Side-chain edits at the interface between a nanobody and a PhnB-like protein

The target is a bacterial PhnB-like domain-containing protein, and the sequence shown may represent a single domain of it. The site combines a largely hydrophobic helical surface, adjoining strands and a polar loop bearing a glutamate.

Target sequence: MTIEFEVEGQKFTALNGGPQFKFTESISFVVNCGTQEEVDYFWDKLTADGGQESQCGWLKDKFGLSWQIVPTVLIDMLHDKDSRKSEHVMQAMLQMQKIDIKKLKAAYAGK

Starting nanobody (VHH): EVQLVESGGGLVQAGESLRLSCAASGSILRGFTKGWYRQPPGKQREGVAAIINDETIEYAESVKGRFAISKANAKNTVYLQMNSLRPEDTAVYYCKVDLFILEYWGQGTQVTVSS

Residues are numbered sequentially along each chain, without an antibody numbering scheme. All structures here are predicted, and every binding outcome is computed from them rather than measured.

At the start, the binder's CDR3 sets F100 against target C56, Q68, V70, L74, I75 and M93. In CDR1, F32 meets target M90 and M93, while CDR2 lies along target T24, E25, S26, S54 and W58. Each trial edits the incumbent, the best binder so far, and is compared with it.

Trial 1. With S27Q, R30T and F100T, predicted binding goes down. Binder S27 and R30 only graze the target, whereas F100 fills a largely hydrophobic pocket. Threonine is probably too small and polar to replace that ring, although the variant has no reliable pose and the edits cannot be separated.

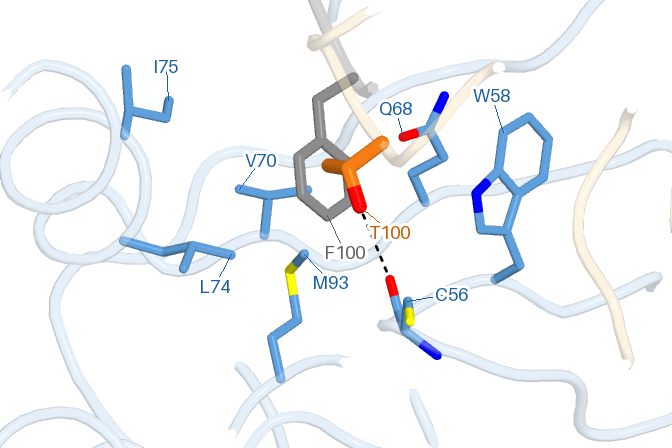
F100T near target C56, V70, L74, I75 and M93, with the old side chain in gray, the new one in orange and target residues in blue. Here and below, any dashes link polar atoms that lie close in one sampled model; the text goes by what most predictions agree on, which may be fewer bonds.

Trial 2. Per the model, Y59F and I101M probably do little to alter affinity. Neither position has a lasting contact before or after editing. The pose shifts, and binder E58 trades its hydrogen bond with target T24 for one with S26, apparently an even exchange. The incumbent stays.

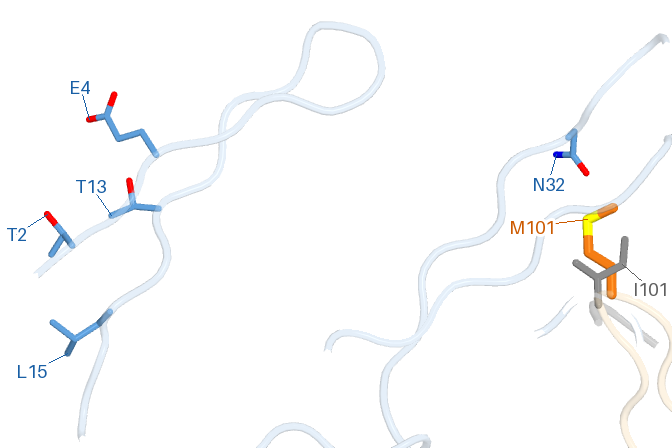
I101M, shown with target T2, E4, T13, L15 and N32.

Trial 3. After G31Q and L99R, the binder is expected to hold the target more loosely than the incumbent does. Binder L99 rests on target M93, and G31 brushes target Q55 and C56. No dependable pose emerges for the variant, so a charge beside the methionine and crowding at position 31 are only possible explanations.

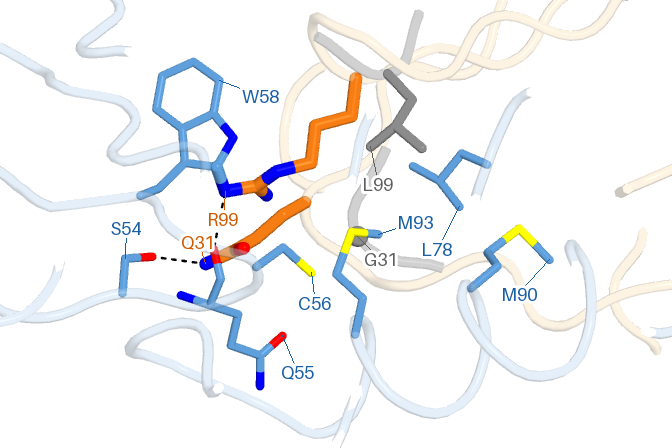
L99R and G31Q, with target Q55, C56, M90 and M93.

Trial 4. Carrying R30S, E58N and I101T, the binder is essentially unchanged in predicted binding. In a shifted pose, binder S30 gains a hydrogen bond to target Q55, N58 bonds to target S26 instead of T24, and T101 grazes target I75. Such polar contacts compete with water, which may explain the lack of gain. The edits are not kept.

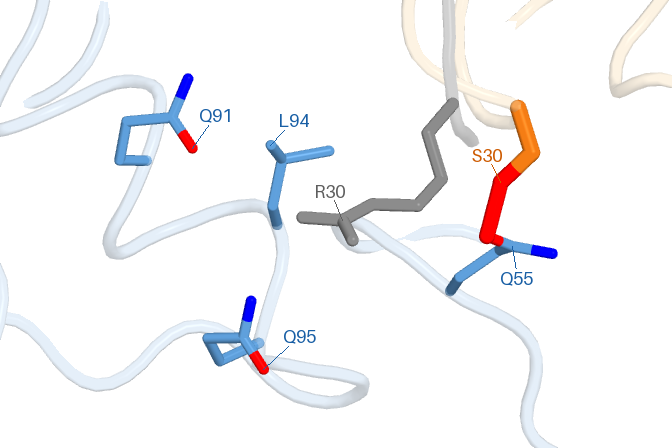
R30S, with target Q55, Q91, L94 and Q95.

Trial 5. Introducing R30V, N53D and K96S decreases the computed affinity. Of the original residues, only N53 is firmly engaged, hydrogen bonding to target S54 and lying against W58. Aspartate may be unwelcome in an already acidic CDR2 facing target E25, but the variant cannot be placed reliably enough to check this.

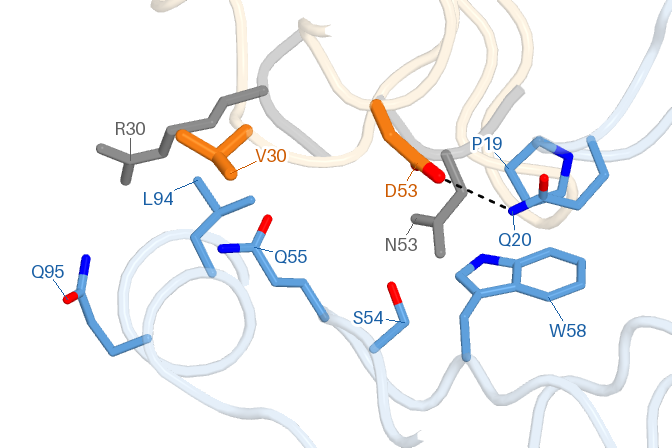
N53D and R30V, with target S54, Q55, W58, L94 and Q95.

Trial 6. With G31K, N53R and I101T, predicted binding goes up. The pose shifts, and binder R53 keeps the asparagine's contacts with target S54 and W58 while adding a salt bridge to E25. Binder K31 lies along target Q55 and C56 and hydrogen bonds to the L94 backbone, and T101 meets target V30. Binder E55 also no longer sits close to target E25. Better charge pairing and longer reach plausibly both contribute, and all three edits are carried forward.

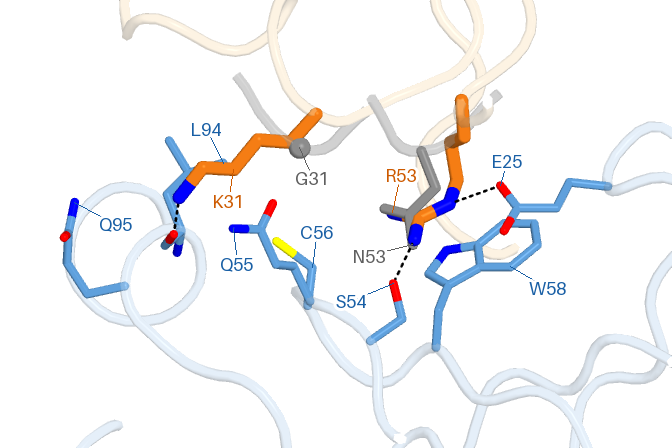
N53R and G31K, with target E25, S54, Q55, C56, W58 and L94.

Trial 7. Per the model, I52L, F100W and L102Y probably lower affinity. Binder L52 loses the isoleucine's contact with target E25, and Y102 loses the leucine's contact with target L78. W100 stays in the pocket and hydrogen bonds to the backbone of target C56. That bond may not repay the lost packing, or the larger ring may itself fit less well.

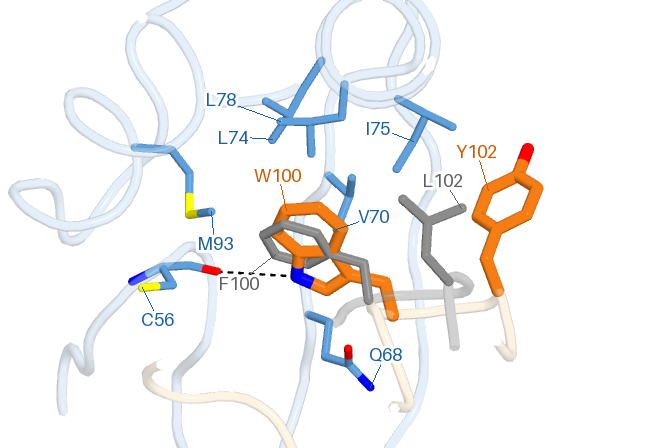
F100W and L102Y, with target C56, V70, L74, I75, L78 and M93.

Trial 8. After R30A and L99V, the binder is predicted to hold the target more tightly than the incumbent does. Position 30 has no steady contact in either form, and V99 only skims target M90 and M93, where leucine packs against M90. Binder E1 gains a contact with target S83, and binder D54 no longer has its charge close to target E25. The contacts do not clearly explain the gain. Both edits are kept.

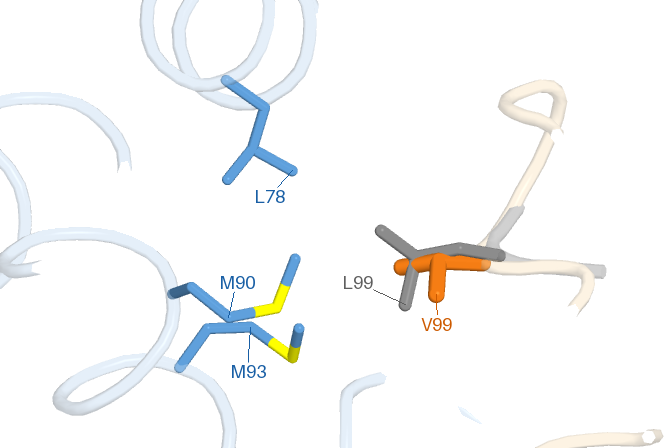
L99V, with target L78, M90 and M93.

Trial 9. Carrying F32V, R53Y and Y104W, the binder is greatly impaired in modelled binding. In the incumbent, F32 lies against target C56, M93 and L94, R53 pairs with target E25, and Y104 rests on target M90. The variant has no trustworthy pose, but losing an aromatic contact and a positive charge together is a plausible cause.

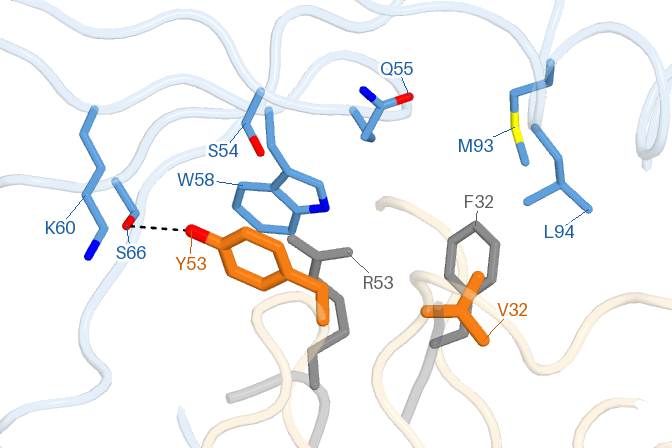
R53Y and F32V, with target S54, W58, M93 and L94.

Trial 10. Introducing T33P, I52F and L102I increases the predicted affinity. Binder P33 meets target W58, where threonine has no steady contact, and F52 extends across target S26 as well as E25. I102 keeps the leucine's contacts with target I75, L78 and H79, while F100 picks up target Q68. Proline often sits well against an aromatic ring, and phenylalanine offers a broad face, so fuller packing may underlie the gain. The three edits pass together into the incumbent.

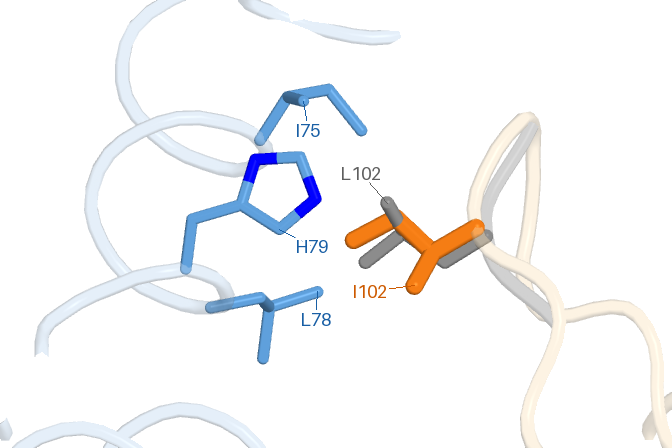
L102I, with target I75, L78 and H79.

Trial 11. With G26Q, F52N and Y104L, computed binding goes down. Binder N52 still touches target E25 and S26, though with a smaller side chain, and L104 loses the tyrosine's contact with target M90. Q26 merely brushes the target's helical surface. Removing two aromatic rings seems to cost more than new contacts from binder V2 and I28 return.

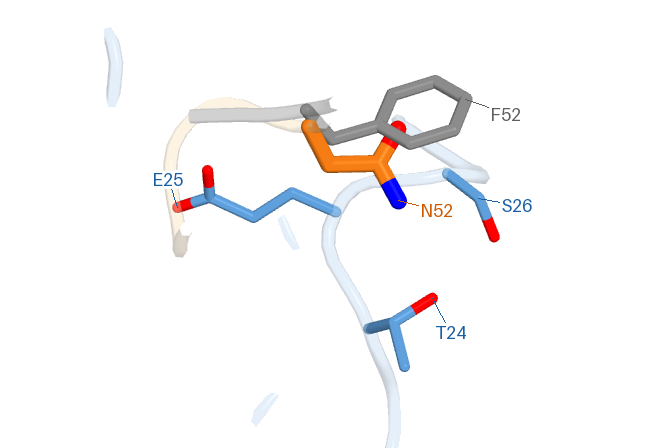
F52N, with target T24, E25 and S26.

Trial 12. Per the model, I28V, F52Y and Y104E probably lower affinity. Binder positions 28 and 104 both lose contact with target M90, whose nonpolar side chain is likely to be poorly served by a shorter valine and a charged glutamate. Y52 preserves the packing on target E25 and S26, but binder E58 loses its hydrogen bond to that serine.

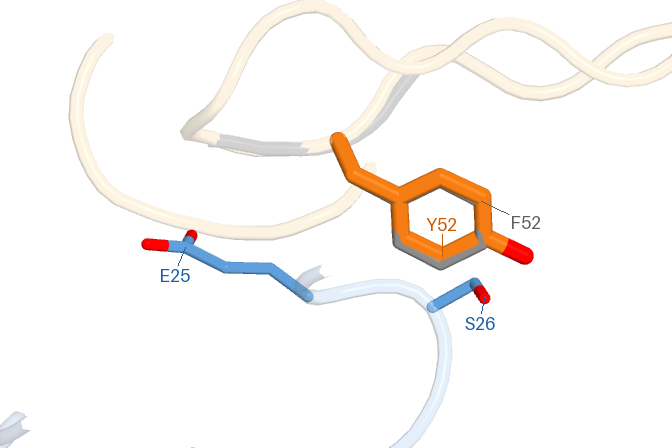
F52Y, with target E25 and S26.

Trial 13. After G26K, R53L and Y104T, the binder is expected to hold the target far more loosely than the incumbent does. In a shifted pose, L53 still touches target W58 but can neither pair with E25 nor hydrogen bond to S54, and T104 leaves target M90. Binder K26 forms a salt bridge with target E87, which apparently does not compensate.

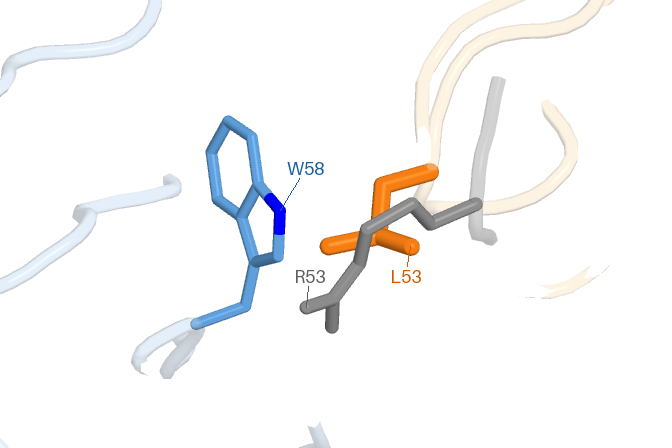
R53L beside target W58, with the old binder laid onto the new pose.

Trial 14. Carrying S27R, R53S and F100Y, the binder is severely impaired in predicted binding. Position 27 only grazes target L94 in either form. Binder Y100 keeps the pocket contacts and adds a hydrogen bond to the backbone of target C56, whereas S53 loses target E25 and S54, retaining only W58. The missing arginine is the most visible explanation, though burying a hydroxyl may also carry a cost.

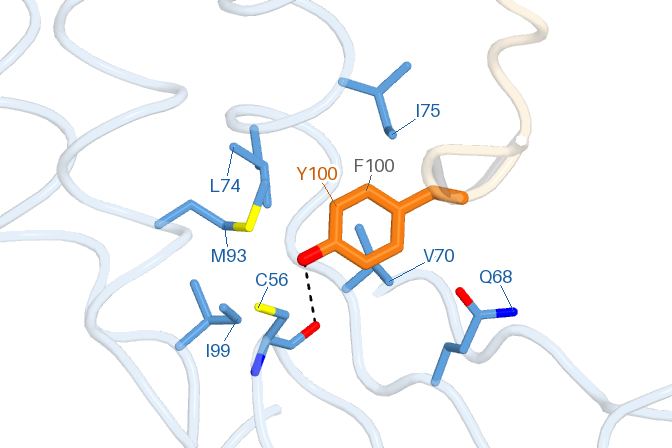
F100Y, with target C56, Q68, V70, L74, I75 and M93.

Trial 15. Introducing F32I, D54E and T56P sharply decreases the computed affinity. Binder I32 touches target L94 instead of C56 and M93. E54 loses the aspartate's backbone-mediated hydrogen bonds with target E25, and P56 loses contact with target T24. Although unedited, R53 also loses its salt bridge, which suggests that it depends on the shape of the surrounding CDR2 loop.

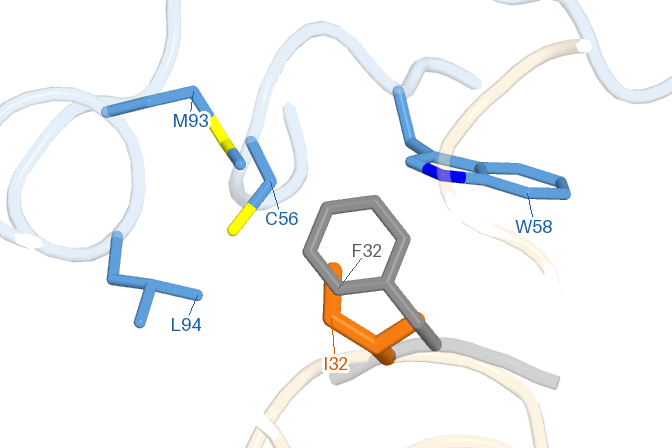
F32I, with target C56, W58, M93 and L94.

Trial 16. With F52T, R53V and I102F, predicted binding falls steeply. Binder T52 hardly reaches the target loop, V53 retains only target W58, and F102 loses target I75. The pose shifts, and binder D54 gives up its hydrogen bonds with target E25. New contacts from framework Y37 and A50 to target F21 seem a poor substitute for the hold on that glutamate.

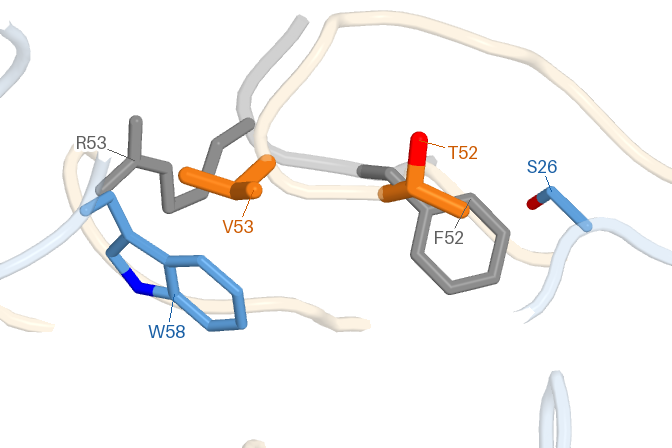
R53V and F52T beside target S26 and W58, with the old binder laid onto the new pose.

Trial 17. Per the model, F52Y and Y104H probably lower affinity. Binder H104 makes only glancing contact with target M90. As in trial 12, Y52 stays on target E25 and S26 while binder E58 loses its hydrogen bond. The added hydroxyl may disturb this region, but both trials also edit position 104, so its effect is not isolated.

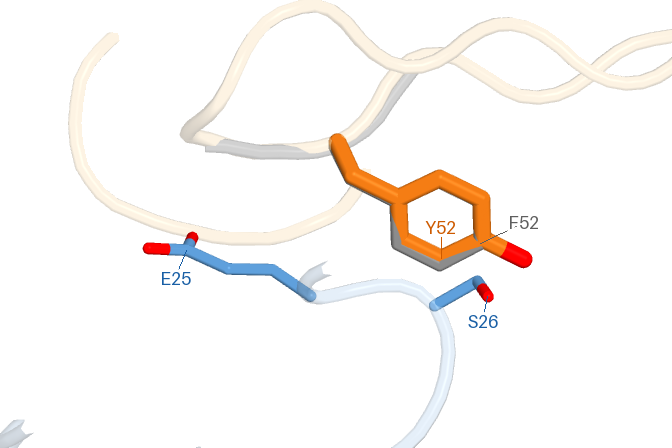
F52Y, shown beside target E25 and S26.

Trial 18. After I28T, P33L and R53L, the binder is predicted to hold the target much more loosely than the incumbent does. T28 still meets target M90, but L33 loses target W58, and L53 again forfeits target E25 and S54. Binder I102 and Y104 also lose target I75 and M90, respectively. A new salt bridge from binder D54 to target K60 and a hydrogen bond from K31 to target Q55 appear insufficient to offset these losses.

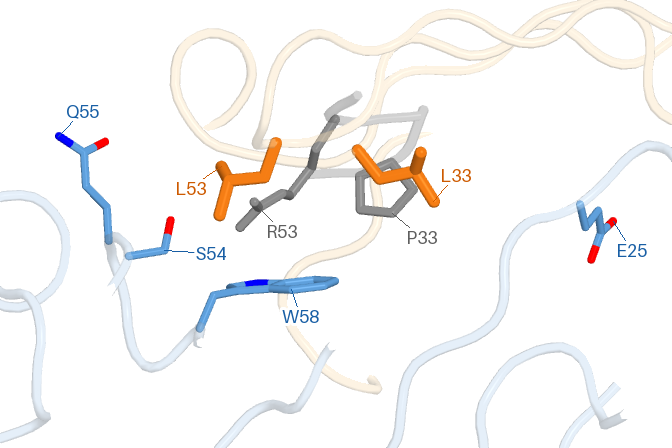
R53L and P33L, with target E25, S54, Q55 and W58.

The best design overall is the incumbent from trial 10, which carries R30A, G31K, T33P, I52F, N53R, L99V, I101T and L102I. Its predicted binding is far better than that of the starting nanobody, with moderate confidence in the modelled interface.

Final sequence: EVQLVESGGGLVQAGESLRLSCAASGSILAKFPKGWYRQPPGKQREGVAAIFRDETIEYAESVKGRFAISKANAKNTVYLQMNSLRPEDTAVYYCKVDVFTIEYWGQGTQVTVSS

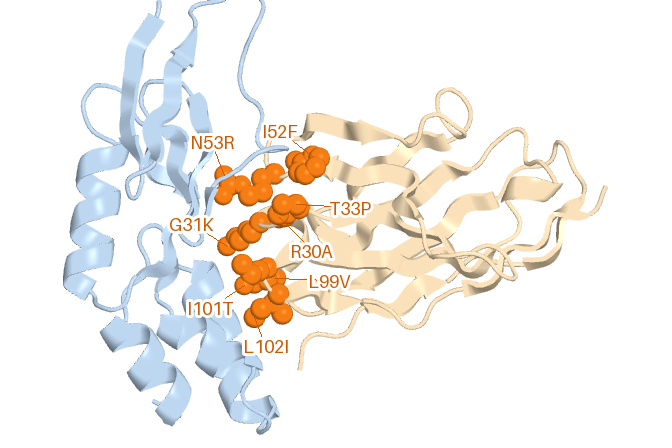
The whole final complex, with the target in pale blue, the binder in pale orange and the side chains that differ from the start as orange spheres.

The predictions favor a binder that holds the target's polar loop and hydrophobic surface at once, although every trial combines edits and individual preferences remain inferences. In CDR2, they favor arginine at position 53, which reaches target E25, S54 and W58 together. Every trial that replaces it shows a large predicted loss, even when a salt bridge forms elsewhere. Binder F52, D54, T56 and E58 complete the hold on target T24 to S26. In CDR1, the favored residues are a long lysine at 31 reaching the backbone of target L94, phenylalanine at 32 against target C56 and M93, and proline at 33 against target W58.

In CDR3, the predictions favor phenylalanine at 100 in the pocket lined by target V70, L74, I75, L78 and M93, and a branched aliphatic residue at 102. Binder Y104, with V99 and CDR1's I28, covers target M90. The changes to avoid are those that accompany weaker predicted binding: removing the charge at 53, disturbing the loop around it, shrinking F32 or F52, replacing F100 or Y104 even with another aromatic residue, placing a charge at 99, or putting an aromatic ring at 102.